# Nanobody recognition of a strand and adjoining helices on ribosomal protein bS16

The surface covered by this nanobody (VHH) on the bacterial small ribosomal subunit protein bS16 comprised a short strand, the loop leading into it, parts of two helices and a loop near the C-terminus. All structures and binding outcomes described here were computed, and none rests on a measured affinity.

Target sequence: MLKIRLTRIGAPKKPCYRIIVTEARSPRDATYTDLVGTYNPMTNPETVVINAEKALYWIGKGAQPTDTVARLLKKAGVVNSN

Starting nanobody: EVQLVESGGGLVQPGGSLRLSCAASGFPIDRYPMSWVRQAPGKGLEWIGVIYLTGNTDYNPSLKSLVTISRDNSKNTLYLQMNSLRAEDTATYYCARSSEVITGDLDPEYDIWGQGTTVTVSS

Predicted starting complex, target first:
């Protein structure tokens, strides 16, 4: 099962994330299927960058966003709130 | 070939209304953020607003009450409805595509632009 999730790339008190596509059972975050975007909660307002084509492609292939990624996709207008 | 072509510009009286069209070819307009931007004579570019993949819109706060962005996915066409037009709305109006959805204070980068359509608001 494919997932769309965050992987942390920032320092311990300076979080920054990649939005990645992975296999649900993969034990290694460094081996992801695709990179869809980035998320920086440290900016005001917070910054989300999402590649439109890749996000729609993987969602269409049945990749399941985590709750946090789903919130980001909704905020960004990539997926409907309905 | 990817292309954007604006139309619907022309001469309009103050207080009038106008709807601009932006016909897209080579890609589906509901799969990318699509924006309207204008440039008045002798001035810089002014962002008008964006329609996101879902159809949600966001606008320049100073123009929000005067403009509405919509699209018709079956015609692959983006629209800009403008009401209560004033002389300062005289400009060339462009539609533009971005490959990424960006939130926060970052400026989007547009990878496809139309040639523009000119709107003149005059008595």

Residues are numbered sequentially along each chain, without an antibody numbering scheme. In the starting model, the binder's CDR3 ran alongside the target strand from T47 to N51, CDR2 met the target loop from G77 to N80, and CDR1 reached the helix bearing target L56. Each variant was made by substitution in the running best nanobody and compared with it.

## The helix face and the flanks of the site

The first variant was L53M. Binder L53, in CDR2, lay against target A52, L56 and V78 and shared a backbone hydrogen bond with G77. Where L53M was made, predicted affinity was preserved. Methionine kept all these contacts, suggesting that a flexible aliphatic chain could stand in for leucine. The starting design remained the running best.

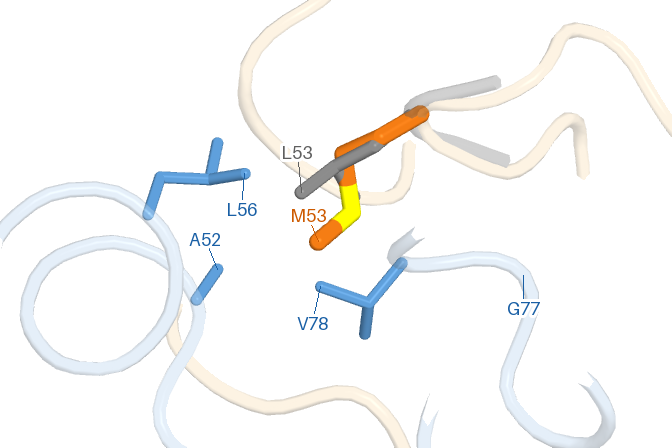
Binder L53M beside target A52, L56, G77 and V78, with the old side chain in gray, the new one in orange and target residues in blue. Each close-up shows one of several predicted models, with close polar atoms joined by dashes; only those that persist from model to model count as bonds in the text.

R31Y replaced a CDR1 arginine that rested on target L56. Following this substitution, the nanobody was predicted to bind about as strongly as before. Tyrosine also rested on L56, so the contact probably depended more on nonpolar surface than on charge. The substitution was not retained.

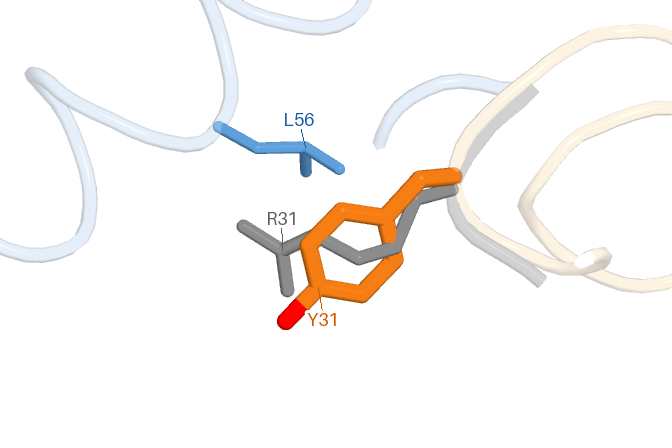
Binder R31Y beside target L56.

G104L added a side chain where a CDR3 glycine had only grazed target P45 and E46. For predicted binding, it was severely harmful. The variant could not be placed reliably on the target and was set aside. Glycine may have been needed because space beside the strand was limited, or because the loop required a backbone conformation unfavorable for leucine.

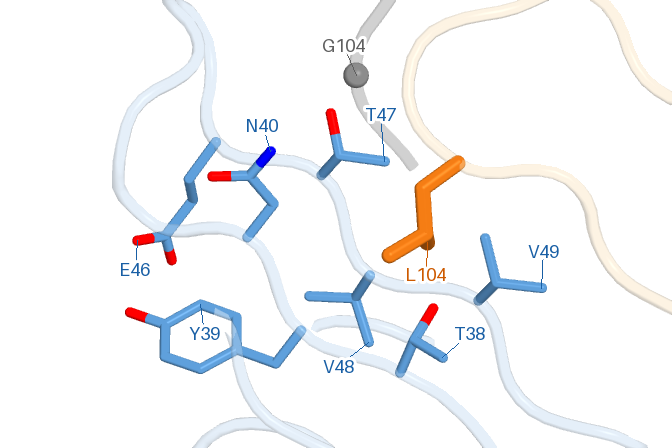
Binder G104L laid onto the earlier design's pose, near target T38 to N40 and E46 to V49.

Y32W enlarged a CDR1 ring that made marginal contact with target A52 and E53. Relative to the running best, modelled binding deteriorated. No dependable bound arrangement emerged, so the contacts offered no explanation, and tyrosine was kept.

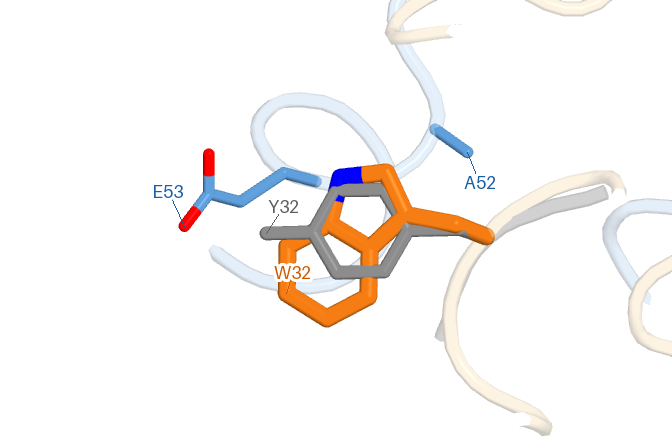
Binder Y32W beside target A52 and E53.

L53F put an aromatic ring in place of the leucine lying among target A52, L56 and V78. This variant was expected to be far less able to bind. Its position on the target was uncertain. Since methionine had been tolerated, the likely difficulty was the width and rigidity of the ring, and leucine stayed.

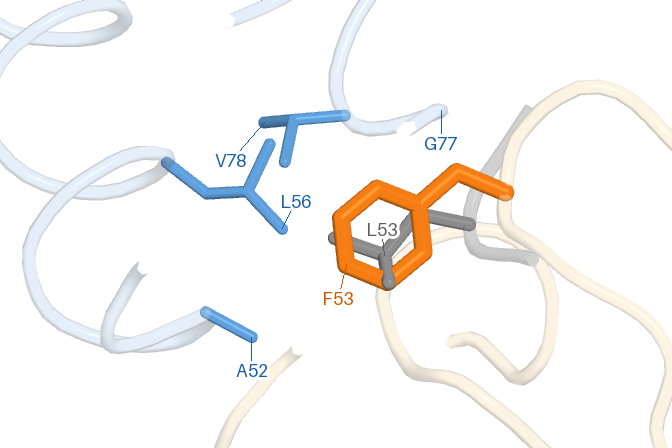
Binder L53F among target A52, L56, G77 and V78.

## The C-terminal loop and the strand edge

T54V/E100Y altered two binder loops together. In CDR2, T54 contacted target G77 through N80 and hydrogen-bonded to the G77 backbone through both its main chain and its hydroxyl. In CDR3, E100 lay against target V49. Where both substitutions were made, computed affinity climbed, and the variant became the running best. V54 lost the hydroxyl bond but kept the backbone bond and contacts with G77, V79 and N80, while Y100 extended across V49, I50 and N51. Broader coverage of the strand was a plausible source of the gain, although neither substitution was tested alone.

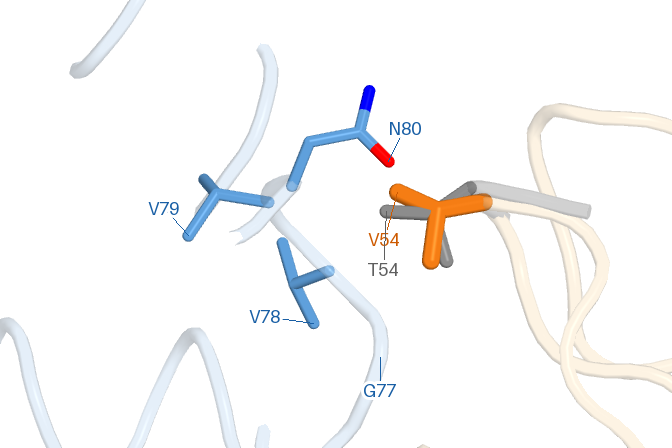
Binder T54V beside target G77, V78, V79 and N80.

L53M/V101D combined methionine at the position facing target A52, L56 and V78 with a change in CDR3. Binder V101 had formed a backbone hydrogen bond with target I50 and directed its side chain toward A76. Following L53M/V101D, the nanobody was predicted to bind much more weakly, and no reliable complex was obtained. Because L53M alone had been neutral in the starting design, suspicion fell on aspartate, whose charge would be costly to bury against a nonpolar surface. Neither change was kept.

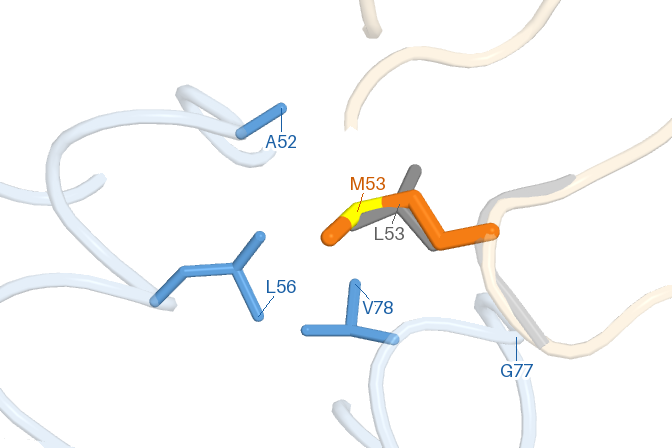
Binder L53M, from the double variant laid onto the earlier design's pose, with target A52, L56, G77 and V78.

V101F exchanged the same valine, next to target I50 and A76, for a larger nonpolar residue. For modelled binding, this was very harmful. The binding mode became uncertain, and valine was retained. Hydrophobicity alone seemed insufficient, perhaps because a ring could not fit between strand and helix without disturbing the backbone pairing.

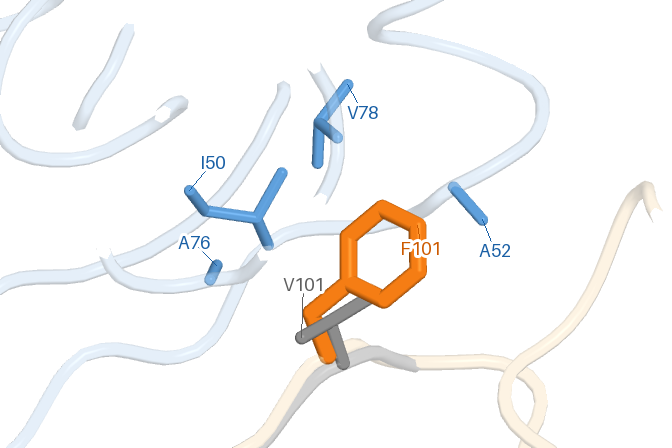
Binder V101F among target I50, A52, A76 and V78.

N56L/T103S changed a CDR2 asparagine that skimmed target G77 and a CDR3 threonine that touched target A76. The threonine also hydrogen-bonded to the target V48 backbone through both main chain and side chain. Relative to the running best, predicted binding deteriorated sharply. The variant had no well-defined placement and was dropped. Serine would keep the hydroxyl but lose a methyl group, possibly weakening nonpolar contact, yet N56L could also have been responsible.

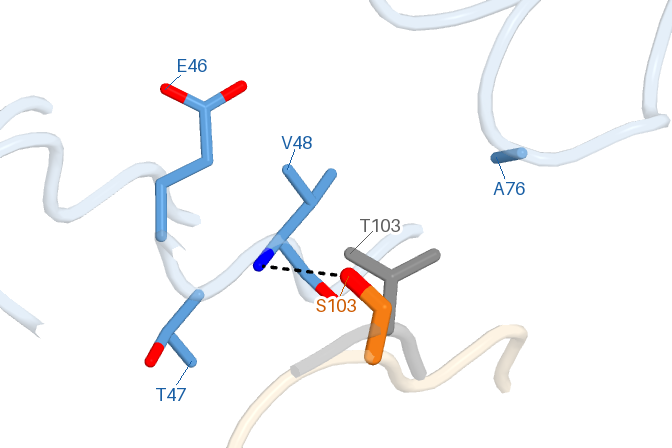
Binder T103S near target E46, T47, V48 and A76.

V101Y introduced a hydroxyl-bearing ring at the valine that paired with target I50 and touched A76. The resulting nanobody was expected to be much less able to bind, and its contacts could not be assigned with confidence. Together with the phenylalanine and aspartate variants, this suggested a confined site suited to a small nonpolar side chain. T54V/E100Y remained the running best.

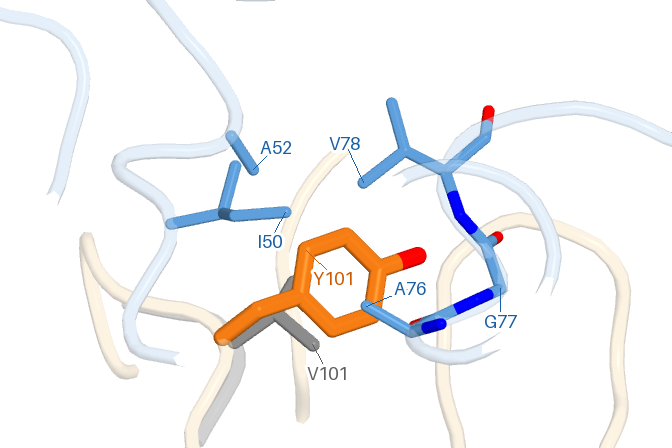
Binder V101Y among target I50, A52, A76, G77 and V78.

## The strand face and its surroundings

Y100H replaced the tyrosine spanning target V49, I50 and N51 with a smaller ring. Where this substitution was made, predicted affinity rose, and histidine was carried forward. H100 touched the same target residues, so the contacts alone did not explain the gain. A compact, polar ring may have better matched a surface shared by nonpolar V49 and polar N51.

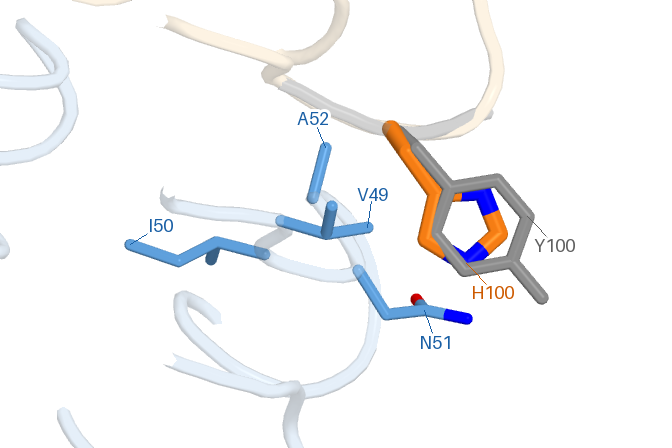
Binder Y100H beside target V49, I50, N51 and A52.

H100T then exchanged that ring, lying over target V49 to N51, for a short branched side chain. Following H100T, the nanobody bound far more weakly in the prediction. Threonine contacted only I50, apparently lacking the reach to cover its neighbors as well. Histidine was kept.

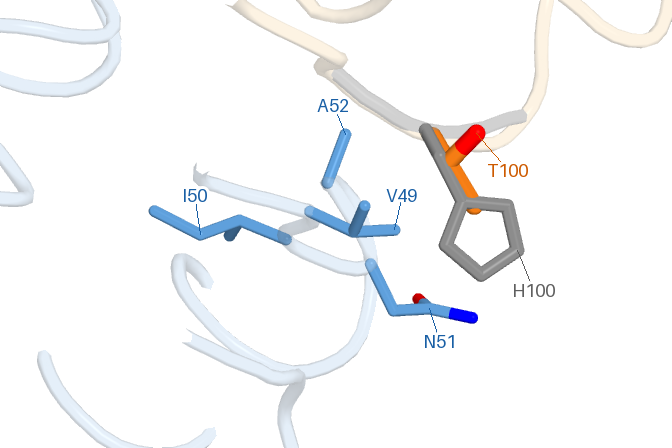
Binder H100T beside target V49, I50, N51 and A52.

R31F/L106Q altered opposite ends of the interface, where binder R31 met target L56 and binder L106 met target T47. For computed binding, the pair was strongly detrimental. No trustworthy bound structure resulted, and both substitutions were discarded. The earlier tolerance of tyrosine at position 31 made L106Q a suspect, but the two effects were not separated and the cause remained unresolved.

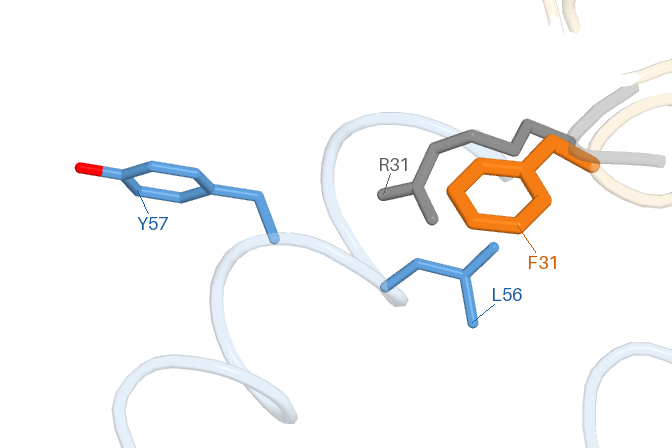
Binder R31F beside target L56 and Y57.

T103L replaced the threonine that, in the running best, hydrogen-bonded to the target V48 backbone through both its main chain and its hydroxyl. Relative to that design, predicted binding improved, and T103L joined T54V and H100 in the running best. Leucine gave up the hydroxyl bond, preserved the backbone pairing and settled against target V48, K75 and A76. Nonpolar contact bridging the strand and helix probably outweighed the lost bond. This reading was also consistent with the poor result for the variant containing the smaller serine.

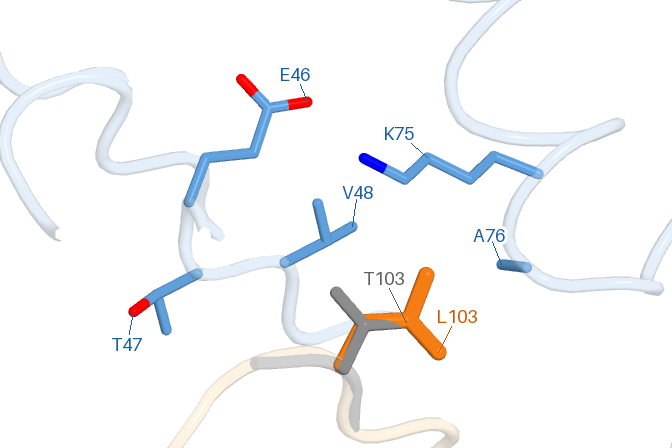
Binder T103L among target E46, T47, V48, K75 and A76.

H100T was examined again with L103 in place, where the histidine still covered target V49, I50 and N51. This variant was expected to be less able to bind, although the loss was smaller than before. Threonine now reached V49 as well as I50 but still missed N51. Both backgrounds thus pointed to the value of a ring spanning the strand, and H100 stayed.

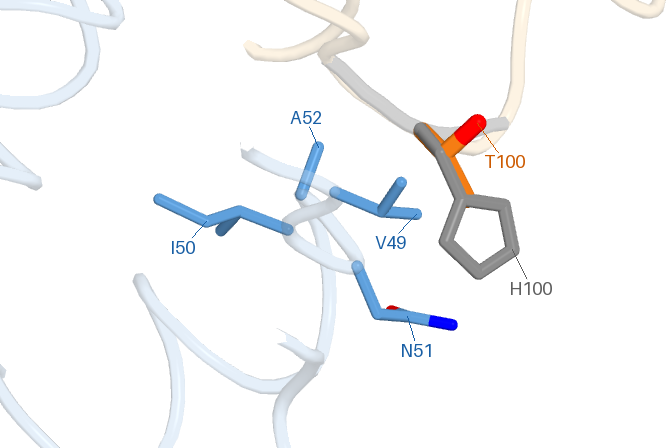
Binder H100T with target V49, I50, N51 and A52.

## The rim of the interface

N56D placed a negative charge at the CDR2 asparagine that lightly brushed target G77. Where N56D was made, modelled affinity was essentially preserved. Aspartate had no persistent contact with the target, suggesting that the original contact had contributed little. The running best was unchanged.

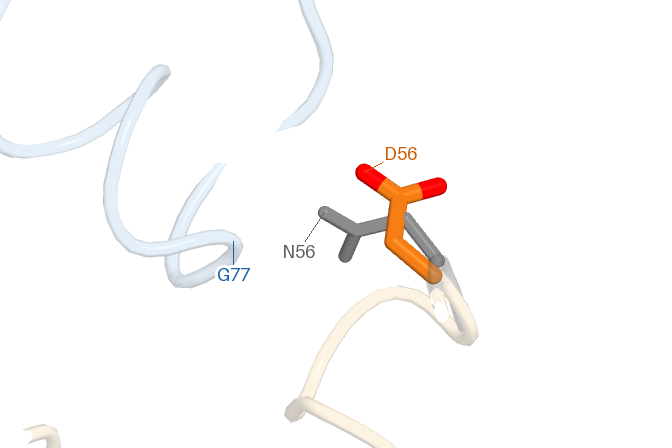
Binder N56D near target G77.

L106K placed a positive charge at the CDR3 leucine resting on target T47. Following this substitution, the nanobody was predicted to bind about as strongly as before. Lysine contacted both T47 and V49, probably using its methylene groups in place of leucine's side chain while leaving its charge solvated. The position therefore did not seem to require a wholly nonpolar residue, but L106K was not carried forward.

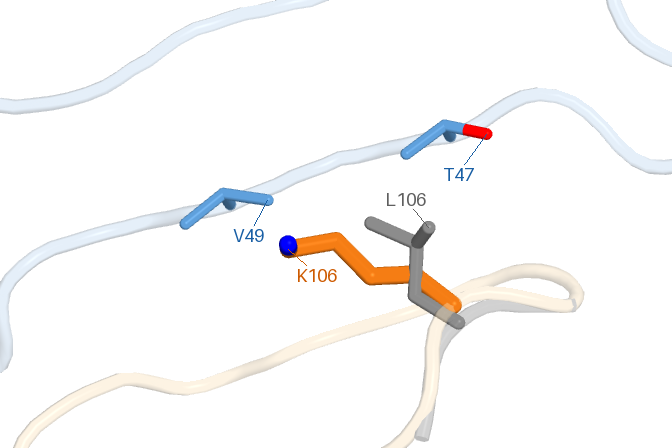
Binder L106K beside target T47 and V49.

## The assembled interface

The best design overall carried T54V/E100H/T103L relative to the starting nanobody and was predicted to bind far better than it.

Final nanobody: EVQLVESGGGLVQPGGSLRLSCAASGFPIDRYPMSWVRQAPGKGLEWIGVIYLVGNTDYNPSLKSLVTISRDNSKNTLYLQMNSLRAEDTATYYCARSSHVILGDLDPEYDIWGQGTTVTVSS

Its interface was modelled with confidence. In addition to the contacts described above, binder Y32 lay against target E53 and hydrogen-bonded to it, binder Y52 met target G77, binder I102 covered target V49, and binder D105 touched target P45.

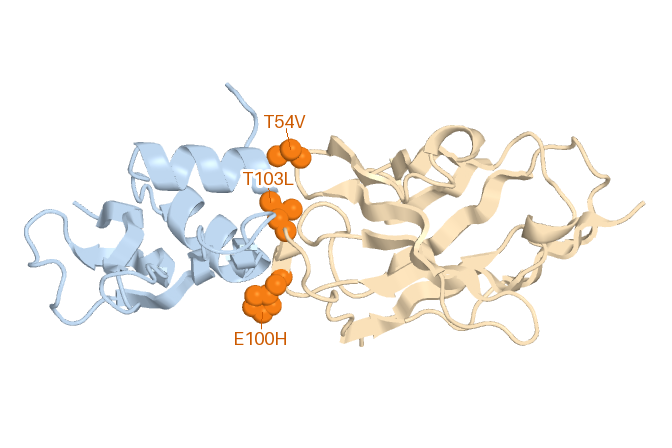
The whole final complex, with the target in pale blue, the binder in pale orange and the side chains that differ from the start as orange spheres.

Taken together, the predictions favored a binder held by backbone hydrogen bonds, from its residues 99, 101 and 103 to target A52, I50 and V48, respectively, and from its residues 53 and 54 to target G77. Along the strand, they favored a ring at binder position 100 that spanned target V49 to N51, with histidine ahead of both tyrosine and threonine. They also favored a small nonpolar valine at 101 and a leucine at 103 long enough to reach target K75 and A76. In CDR2, leucine or methionine suited position 53, and valine suited position 54, although its separate contribution was unknown.

The binder's rim was more permissive, accepting tyrosine at 31, aspartate at 56 or lysine at 106 without predicted gain. The predictions argued against aromatic rings at 53 and 101, tryptophan at 32, a bulky replacement for G104 and, most probably, a charge at 101. The pairs N56L/T103S and R31F/L106Q were also disfavored. Added hydrophobic bulk appeared useful on this surface only where there was room for it alongside the backbone pairing.